# Mutations in an antibody Fv against a DUF4911 domain-containing protein

The starting design is an antibody Fv that sits across strands and an adjoining helical surface of a DUF4911 domain-containing protein from Thermodesulfobacteriota. All structures and binding effects here are computed, not measured.

Target sequence: MNKAMTGSITSKKQCSVLRIEIAPERIHFLKFILEGYDGLAILSTVDSRQGIVEIRYPLEIERDLKKILHNIEPQINKNIT

Starting design: VH: QVQLVESGPGRVKPSQTLSLTCTVSGDSVSNIYKLWNWIRQPAGKELEWIGRINSRGRTTYNPSLKSRVTISVDRSKNEFSLTLNSVTAADTAVYFCGRLDPPLGFDYWGQGTLVTVSS VL: AIQMTQSPSTLSASVGDRVTITCRASQDISNYLAWYQQKPGKAPKLLIYDASNLESGVPTRFSGSGSGTEFTLTISSLQPDDFASYYCQQLKSLFTFGRGTKVEIK

A model of the two together, with the target as the first chain:
Amino acid sequence: MNKAMTGSITSKKQCSVLRIEIAPERIHFLKFILEGYDGLAILSTVDSRQGIVEIRYPLEIERDLKKILHNIEPQINKNIT
Amino acid sequence: QVQLVESGPGRVKPSQTLSLTCTVSGDSVSNIYKLWNWIRQPAGKELEWIGRINSRGRTTYNPSLKSRVTISVDRSKNEFSLTLNSVTAADTAVYFCGRLDPPLGFDYWGQGTLVTVSS
Amino acid sequence: AIQMTQSPSTLSASVGDRVTITCRASQDISNYLAWYQQKPGKAPKLLIYDASNLESGVPTRFSGSGSGTEFTLTISSLQPDDFASYYCQQLKSLFTFGRGTKVEIK
Repeated sequence: MNKAMTGSITSKKQCSVLRIEIAPERIHFLKFILEGYDGLAILSTVDSRQGIVEIRYPLEIERDLKKILHNIEPQINKNIT
Repeated sequence: QVQLVESGPGRVKPSQTLSLTCTVSGDSVSNIYKLWNWIRQPAGKELEWIGRINSRGRTTYNPSLKSRVTISVDRSKNEFSLTLNSVTAADTAVYFCGRLDPPLGFDYWGQGTLVTVSS
Repeated sequence: AIQMTQSPSTLSASVGDRVTITCRASQDISNYLAWYQQKPGKAPKLLIYDASNLESGVPTRFSGSGSGTEFTLTISSLQPDDFASYYCQQLKSLFTFGRGTKVEIK
């Protein structure tokens, strides 16, 4: 439990990482969506051509983040056949 | 417990099509956090990644095989399949299906099935 | 495509030896590397993920290190169960495997 304390000179937050494959052309859309949700989840690319992205987020928002991802999944993970 | 099982014919004639199916239990091919893969290994040789498919059917193939390979998913049966066209003796190998968790790698493999290409 | 150069191809060792296997990537793959063990007639088994993290149920004598382009798998004290082939795999792009290292009894 390395939660930040109010007034501490060192602050450590527990962060989780989610790596997923999405359609490469939808990376900007996912970034926009995550930024619109208070900016708590940070998206970076592992391989932009293959659509592998990494989302770093505080563990306490994991349930909400996964709900968002499931809700928008058809928009970010196009059916190619 | 996650389990993957390959099925298909063990012998294919040259110039014909190799077809394999991987049946998944303990997880879903619709799982958006996983990638579903085919890997092969000729006897005494290195592992070769063939390709992968995600929960929505988006495929990525090894460039060396791309012209001959198709991978598909059947969500209703919880399966994914490999088709390799125009086979030769060089395609004789043990074929594995594998689940890839991108943070971890291939955490579950099938037991493998030998496919022999011969007349 | 990212090529993985794994060395040595074959290594002879005795029980109790410290064994080191190296893997070099043709470009920076950060820490996106896994190590596998494979015994004859069996599927590979995941040992190490993200270069240095031990998979659940893997003995602590196994360890991984490295980042960027240079990676090592170390077995601190080789056991009879450890005579097998070992593969690295990059997970940055297209998931290429190293050619393998066979660890044989001396």

Numbering is sequential along each chain. Heavy-chain CDR-H2 presents arginines to target E21 and E73, while heavy-chain Y33 rests on target L18, I20 and K66. CDR-H3 and the light chain surround target R19. Each variant is compared with the parent sequence, the best design so far.

## Light-chain D50S

Introduced into the parent sequence, D50S produces a predicted loss in binding. D50 in CDR-L2 forms a salt bridge with target R19, which neutral serine cannot supply. That may explain the loss, although the variant cannot be placed reliably.

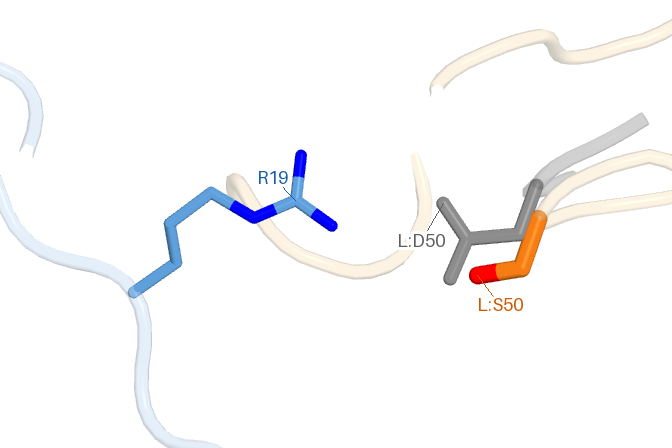
Light-chain D50S near target R19, with the old side chain gray, the new one orange and target residues blue. Throughout, dashed lines are the polar contacts of just the one model drawn; a bond that most other predictions lack is treated as absent in the text.

## Heavy-chain R56K/light-chain S93N

Judged against the parent sequence, R56K/S93N confers diminished predicted binding. Heavy-chain R56 pairs with target E73 and lies against N77; light-chain S93 hydrogen-bonds to target D47. The new contacts are uncertain, and neither mutation can be singled out.

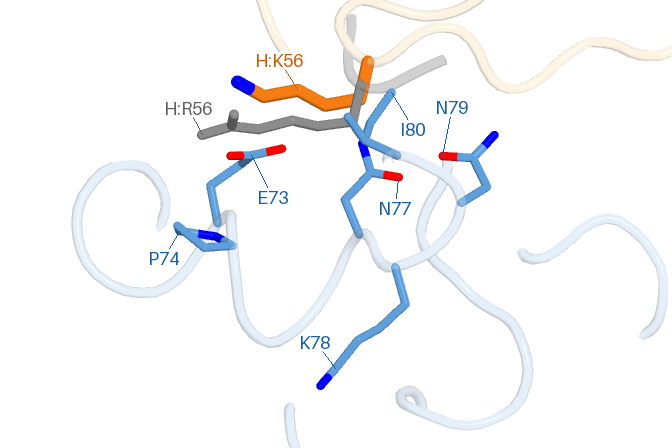
Heavy-chain R56K near target E73, P74 and N77.

## Light-chain Y32L/S93K

Y32L/S93K is expected to leave the Fv binding less tightly. Light-chain Y32 covers target R19 and V46 and hydrogen-bonds to E54. No dependable model emerges, but leucine cannot make that bond, and lysine may not reproduce the serine's bond to target D47.

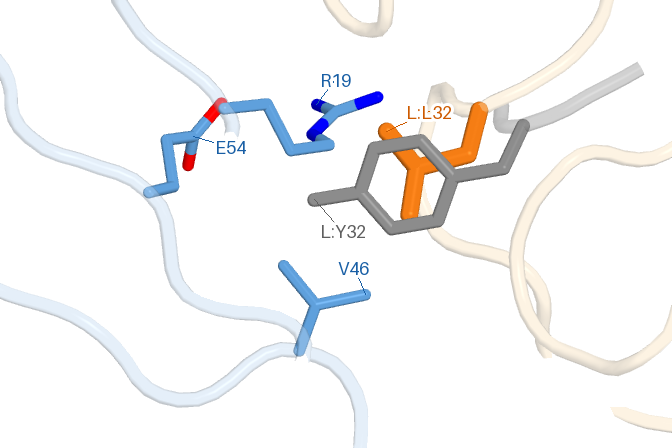
Light-chain Y32L near target R19, V46 and E54.

## Heavy-chain R58W

For the R58W variant, the modelled interface binds worse. R58 forms a salt bridge with target E21 and contacts P24 and I80. Tryptophan's placement is unresolved, so lost charge and added bulk are only possible causes.

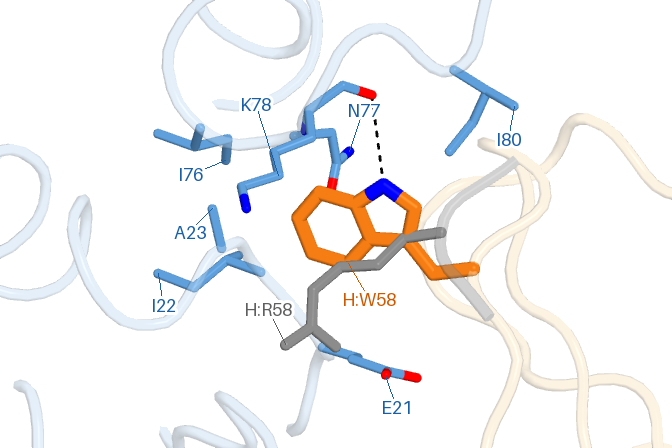
Heavy-chain R58W near target E21, A23 and I80.

## Heavy-chain P102D

The predicted effect of P102D is to strengthen the interaction. The CDR-H3 proline simply rests on target R19, whereas aspartate also contacts L18 and hydrogen-bonds to the R19 backbone. Elsewhere in the heavy chain, the P103 backbone gains a hydrogen bond to target R19, D101 reaches target K3, and R58 trades target P24 for A23. A polar, less constrained residue plausibly helps the loop engage this strand. P102D is carried forward.

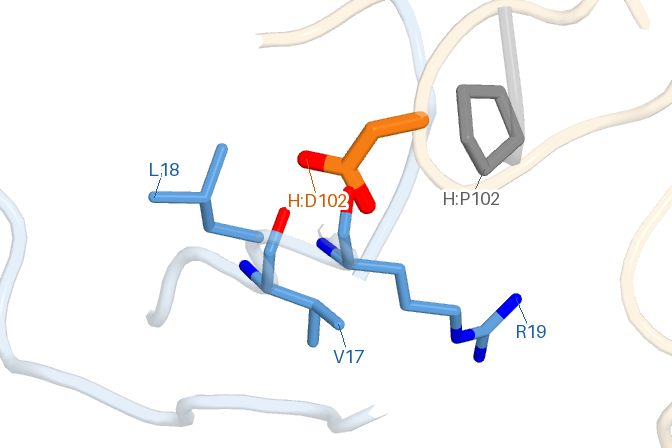
Heavy-chain P102D near target V17, L18 and R19.

## Heavy-chain Y33G/L104D

The computed consequence of Y33G/L104D for complex formation is a large loss. In the parent, Y33 covers target L18, I20 and K66, and L104 touches target K3. Removing the ring from a largely nonpolar patch is probably costly, but the variant's orientation is uncertain and L104D may contribute.

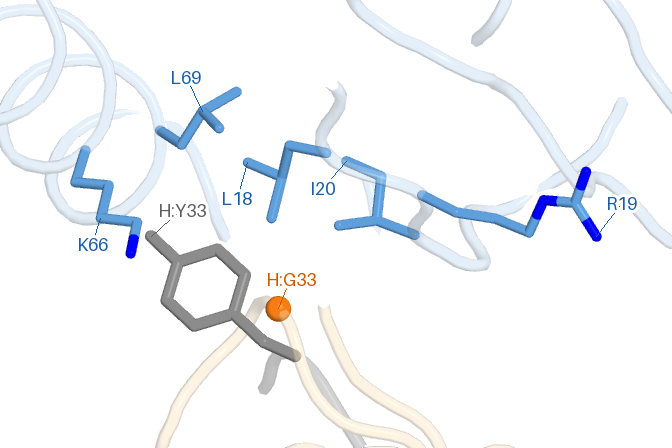
Heavy-chain Y33G near target L18, I20 and K66.

## Heavy-chain R56Q

Introduced into the parent sequence, R56Q lowers predicted binding. Arginine lies against target E73 and N77, forming a salt bridge with the former. Neutral glutamine gives up that pairing, which may matter in this background, though its own contacts cannot be assigned.

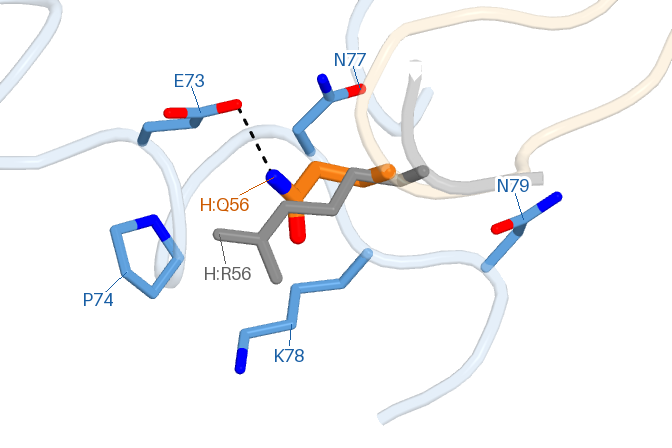
Heavy-chain R56Q near target E73, N77 and N79.

## Heavy-chain R52N

Judged against the parent sequence, R52N greatly diminishes predicted binding. R52 forms a salt bridge with target E21. The variant has no trustworthy pose; asparagine is uncharged and may be too short to offer a substitute bond.

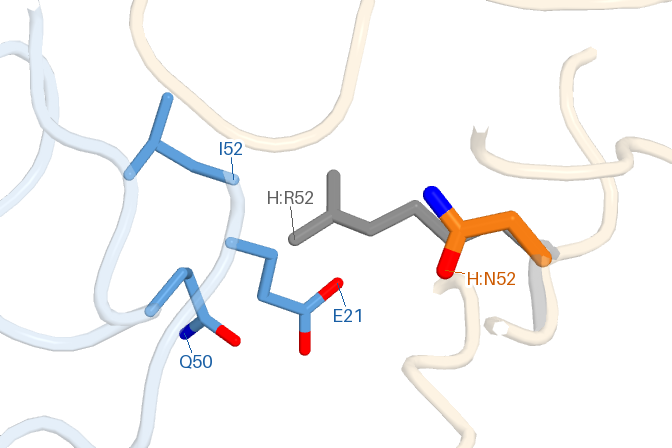
Heavy-chain R52N, laid onto the earlier design's pose, near target E21, Q50 and I52.

## Heavy-chain Y33F

Y33F is expected to leave the Fv binding about as tightly. Phenylalanine keeps the contacts with target L18, I20 and K66 and adds L69 and H70, suggesting that the hydroxyl is dispensable. Heavy-chain R58 also gains target I80, but heavy-chain D101 and D107 lose target K3, and the heavy-chain P103 backbone loses its bond to target R19. Tyrosine is retained.

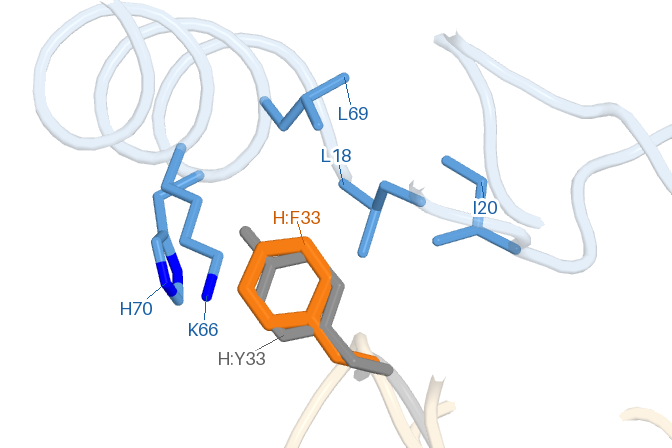
Heavy-chain Y33F near target L18, I20, K66, L69 and H70.

## Heavy-chain T60N

For the T60N variant, the modelled interface binds far worse. T60 only grazes target E21 and Q50, and the variant settles into no reliable arrangement. The contacts do not explain so large a loss.

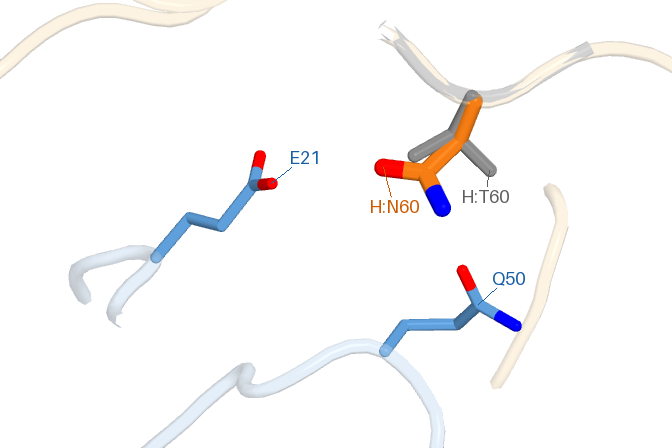
Heavy-chain T60N, laid onto the earlier design's pose, near target E21 and Q50.

## Heavy-chain P103L/light-chain K92R

Together, P103L/K92R strengthen the predicted interaction. Heavy-chain P103 contacts target V17 and R19, with a backbone hydrogen bond to the latter; leucine instead lies against R19 and I52. Light-chain R92 keeps lysine's bond to the target V46 backbone, while heavy-chain D101 loses target K3. Nonpolar contact with target I52 may help, but neither mutation is tested alone. Both are carried forward.

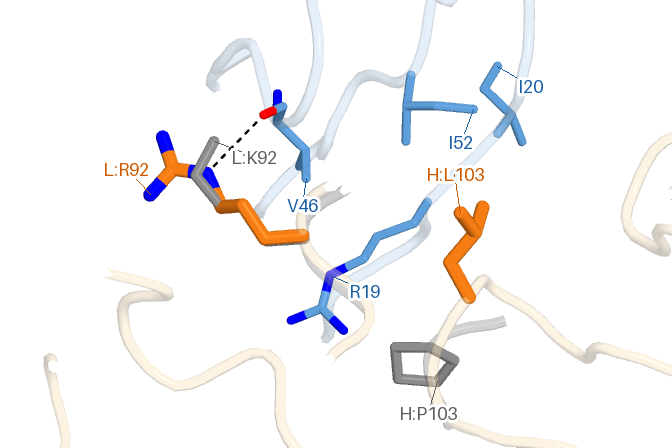
Heavy-chain P103L/light-chain K92R near target R19, V46 and I52, with the old binder laid onto the new pose.

## Light-chain Y32T/D50N

For complex formation, Y32T/D50N brings a large computed loss. Both original residues engage target R19, Y32 by packing and D50 by a salt bridge, and Y32 also bonds to target E54. The new geometry is undetermined, but losing both ring and charge probably loosens the hold on that arginine.

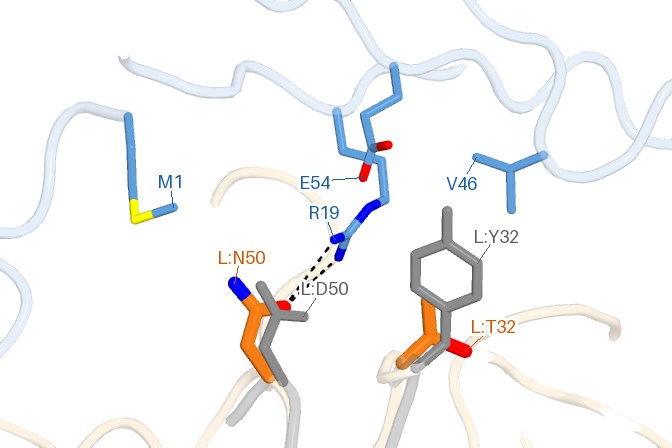
Light-chain Y32T/D50N near target R19, V46 and E54.

## Heavy-chain I32L

Introduced into the parent sequence, I32L produces a predicted gain in binding. Isoleucine contacts target H70 and E73, whereas leucine contacts L69 and E73, and heavy-chain S55 gains a hydrogen bond to target N77. Moving the side-chain branch may improve the fit against the helix. I32L is carried forward.

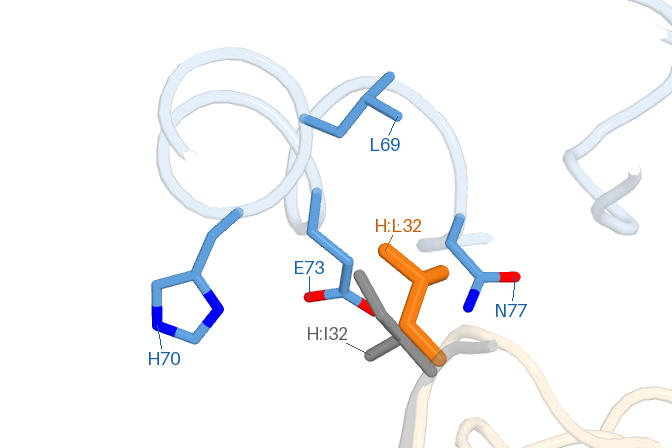
Heavy-chain I32L near target L69, H70, E73 and N77.

## Heavy-chain R56Q/G105S

Judged against the parent sequence, R56Q/G105S confers improved predicted binding. Glutamine replaces the salt bridge to target E73 with a hydrogen bond and stays against N77. Heavy-chain position 105 makes no lasting target contact before or after. Heavy-chain S55 gains a bond to target E73, and the heavy-chain D102 and L103 backbones gain bonds to target R19, although heavy-chain Y33 loses target L18.

Because R56Q alone is unfavorable in an earlier parent, the gain may reflect G105S reshaping CDR-H3, the intervening mutations, or both. The pair is carried forward.

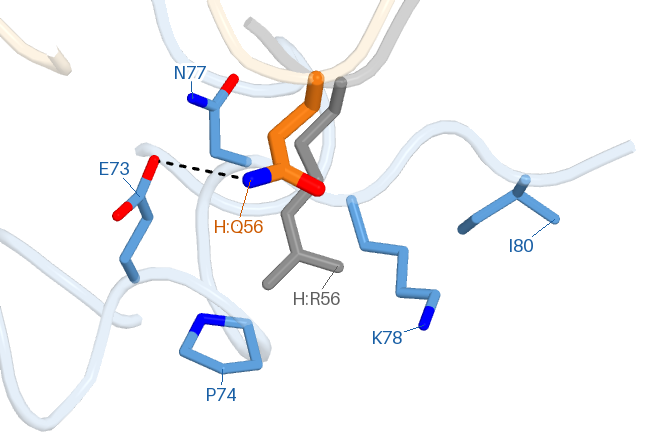
Heavy-chain R56Q near target E73, N77 and I80.

## Heavy-chain R52Y/R58H

R52Y/R58H is expected to leave binding about as tight. Tyrosine exchanges the salt bridge to target E21 for packing there and hydrogen bonds to E21 and Q50. Histidine rests on target K78 and N79, whereas arginine only brushes the surface. The pose shifts, moving CDR-H1 contacts along the target helix. Tyrosine's reach may provide compensation that asparagine cannot, though R58H could contribute. Neither mutation is kept.

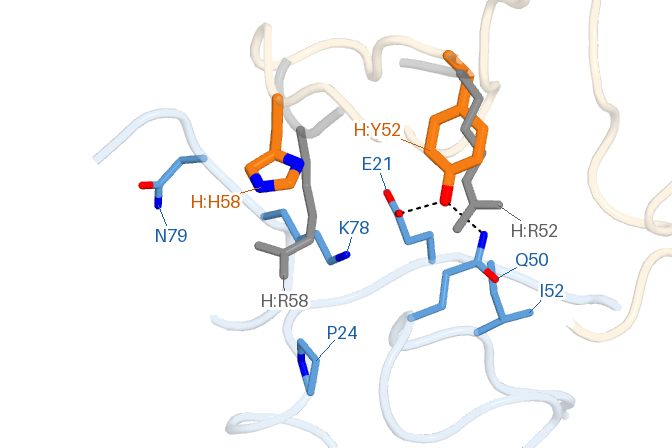
Heavy-chain R52Y/R58H near target E21, Q50, K78 and N79.

## Heavy-chain Y33K

For the Y33K variant, the modelled interface binds far worse. Tyrosine lies against target I20 and K66; lysine keeps I20 but brings a positive charge close to K66, suggesting repulsion. Heavy-chain L32 also loses target L69, and heavy-chain N54 and S55 lose their bonds to target N77 and E73. The parent is retained.

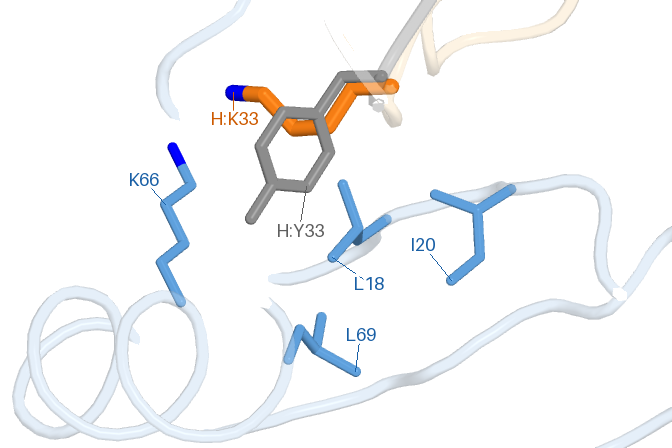
Heavy-chain Y33K near target I20, K66 and L69.

## Heavy-chain I32L/R56Q/P102D/P103L/G105S with light-chain K92R

This combination is the best design overall, with a confidently modelled interface and far better predicted binding than the start.

Final design: VH: QVQLVESGPGRVKPSQTLSLTCTVSGDSVSNLYKLWNWIRQPAGKELEWIGRINSQGRTTYNPSLKSRVTISVDRSKNEFSLTLNSVTAADTAVYFCGRLDDLLSFDYWGQGTLVTVSS VL: AIQMTQSPSTLSASVGDRVTITCRASQDISNYLAWYQQKPGKAPKLLIYDASNLESGVPTRFSGSGSGTEFTLTISSLQPDDFASYYCQQLRSLFTFGRGTKVEIK

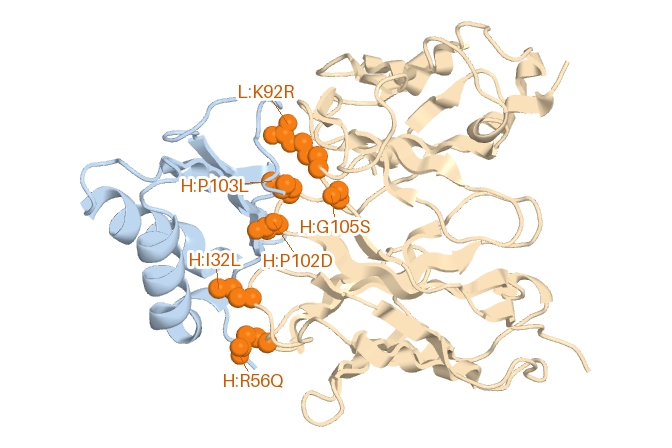
The final complex, with the target pale blue, the binder pale orange and side chains that differ from the start as orange spheres.

The predictions favor enclosing target R19 with an aromatic hydrogen-bonding residue at light-chain 32, an acid at light-chain 50, and backbone bonds from CDR-H3. Aspartate is preferred to proline at heavy-chain 102; heavy-chain L103 and light-chain R92 are supported only as a pair.

On the helical side, they favor leucine at heavy-chain 32, an aromatic ring at 33, and polar residues at 54 to 56 facing target E73 and N77, with heavy-chain Q56 beneficial only in the later variant carrying S105. Target E21 appears to need a long, charged or hydrogen-bonding partner at heavy-chain 52.

The predictions disfavor lysine beside target K66, asparagine at heavy-chain 52 or 60, tryptophan at heavy-chain 58, and removal of the light-chain ring and charge around target R19.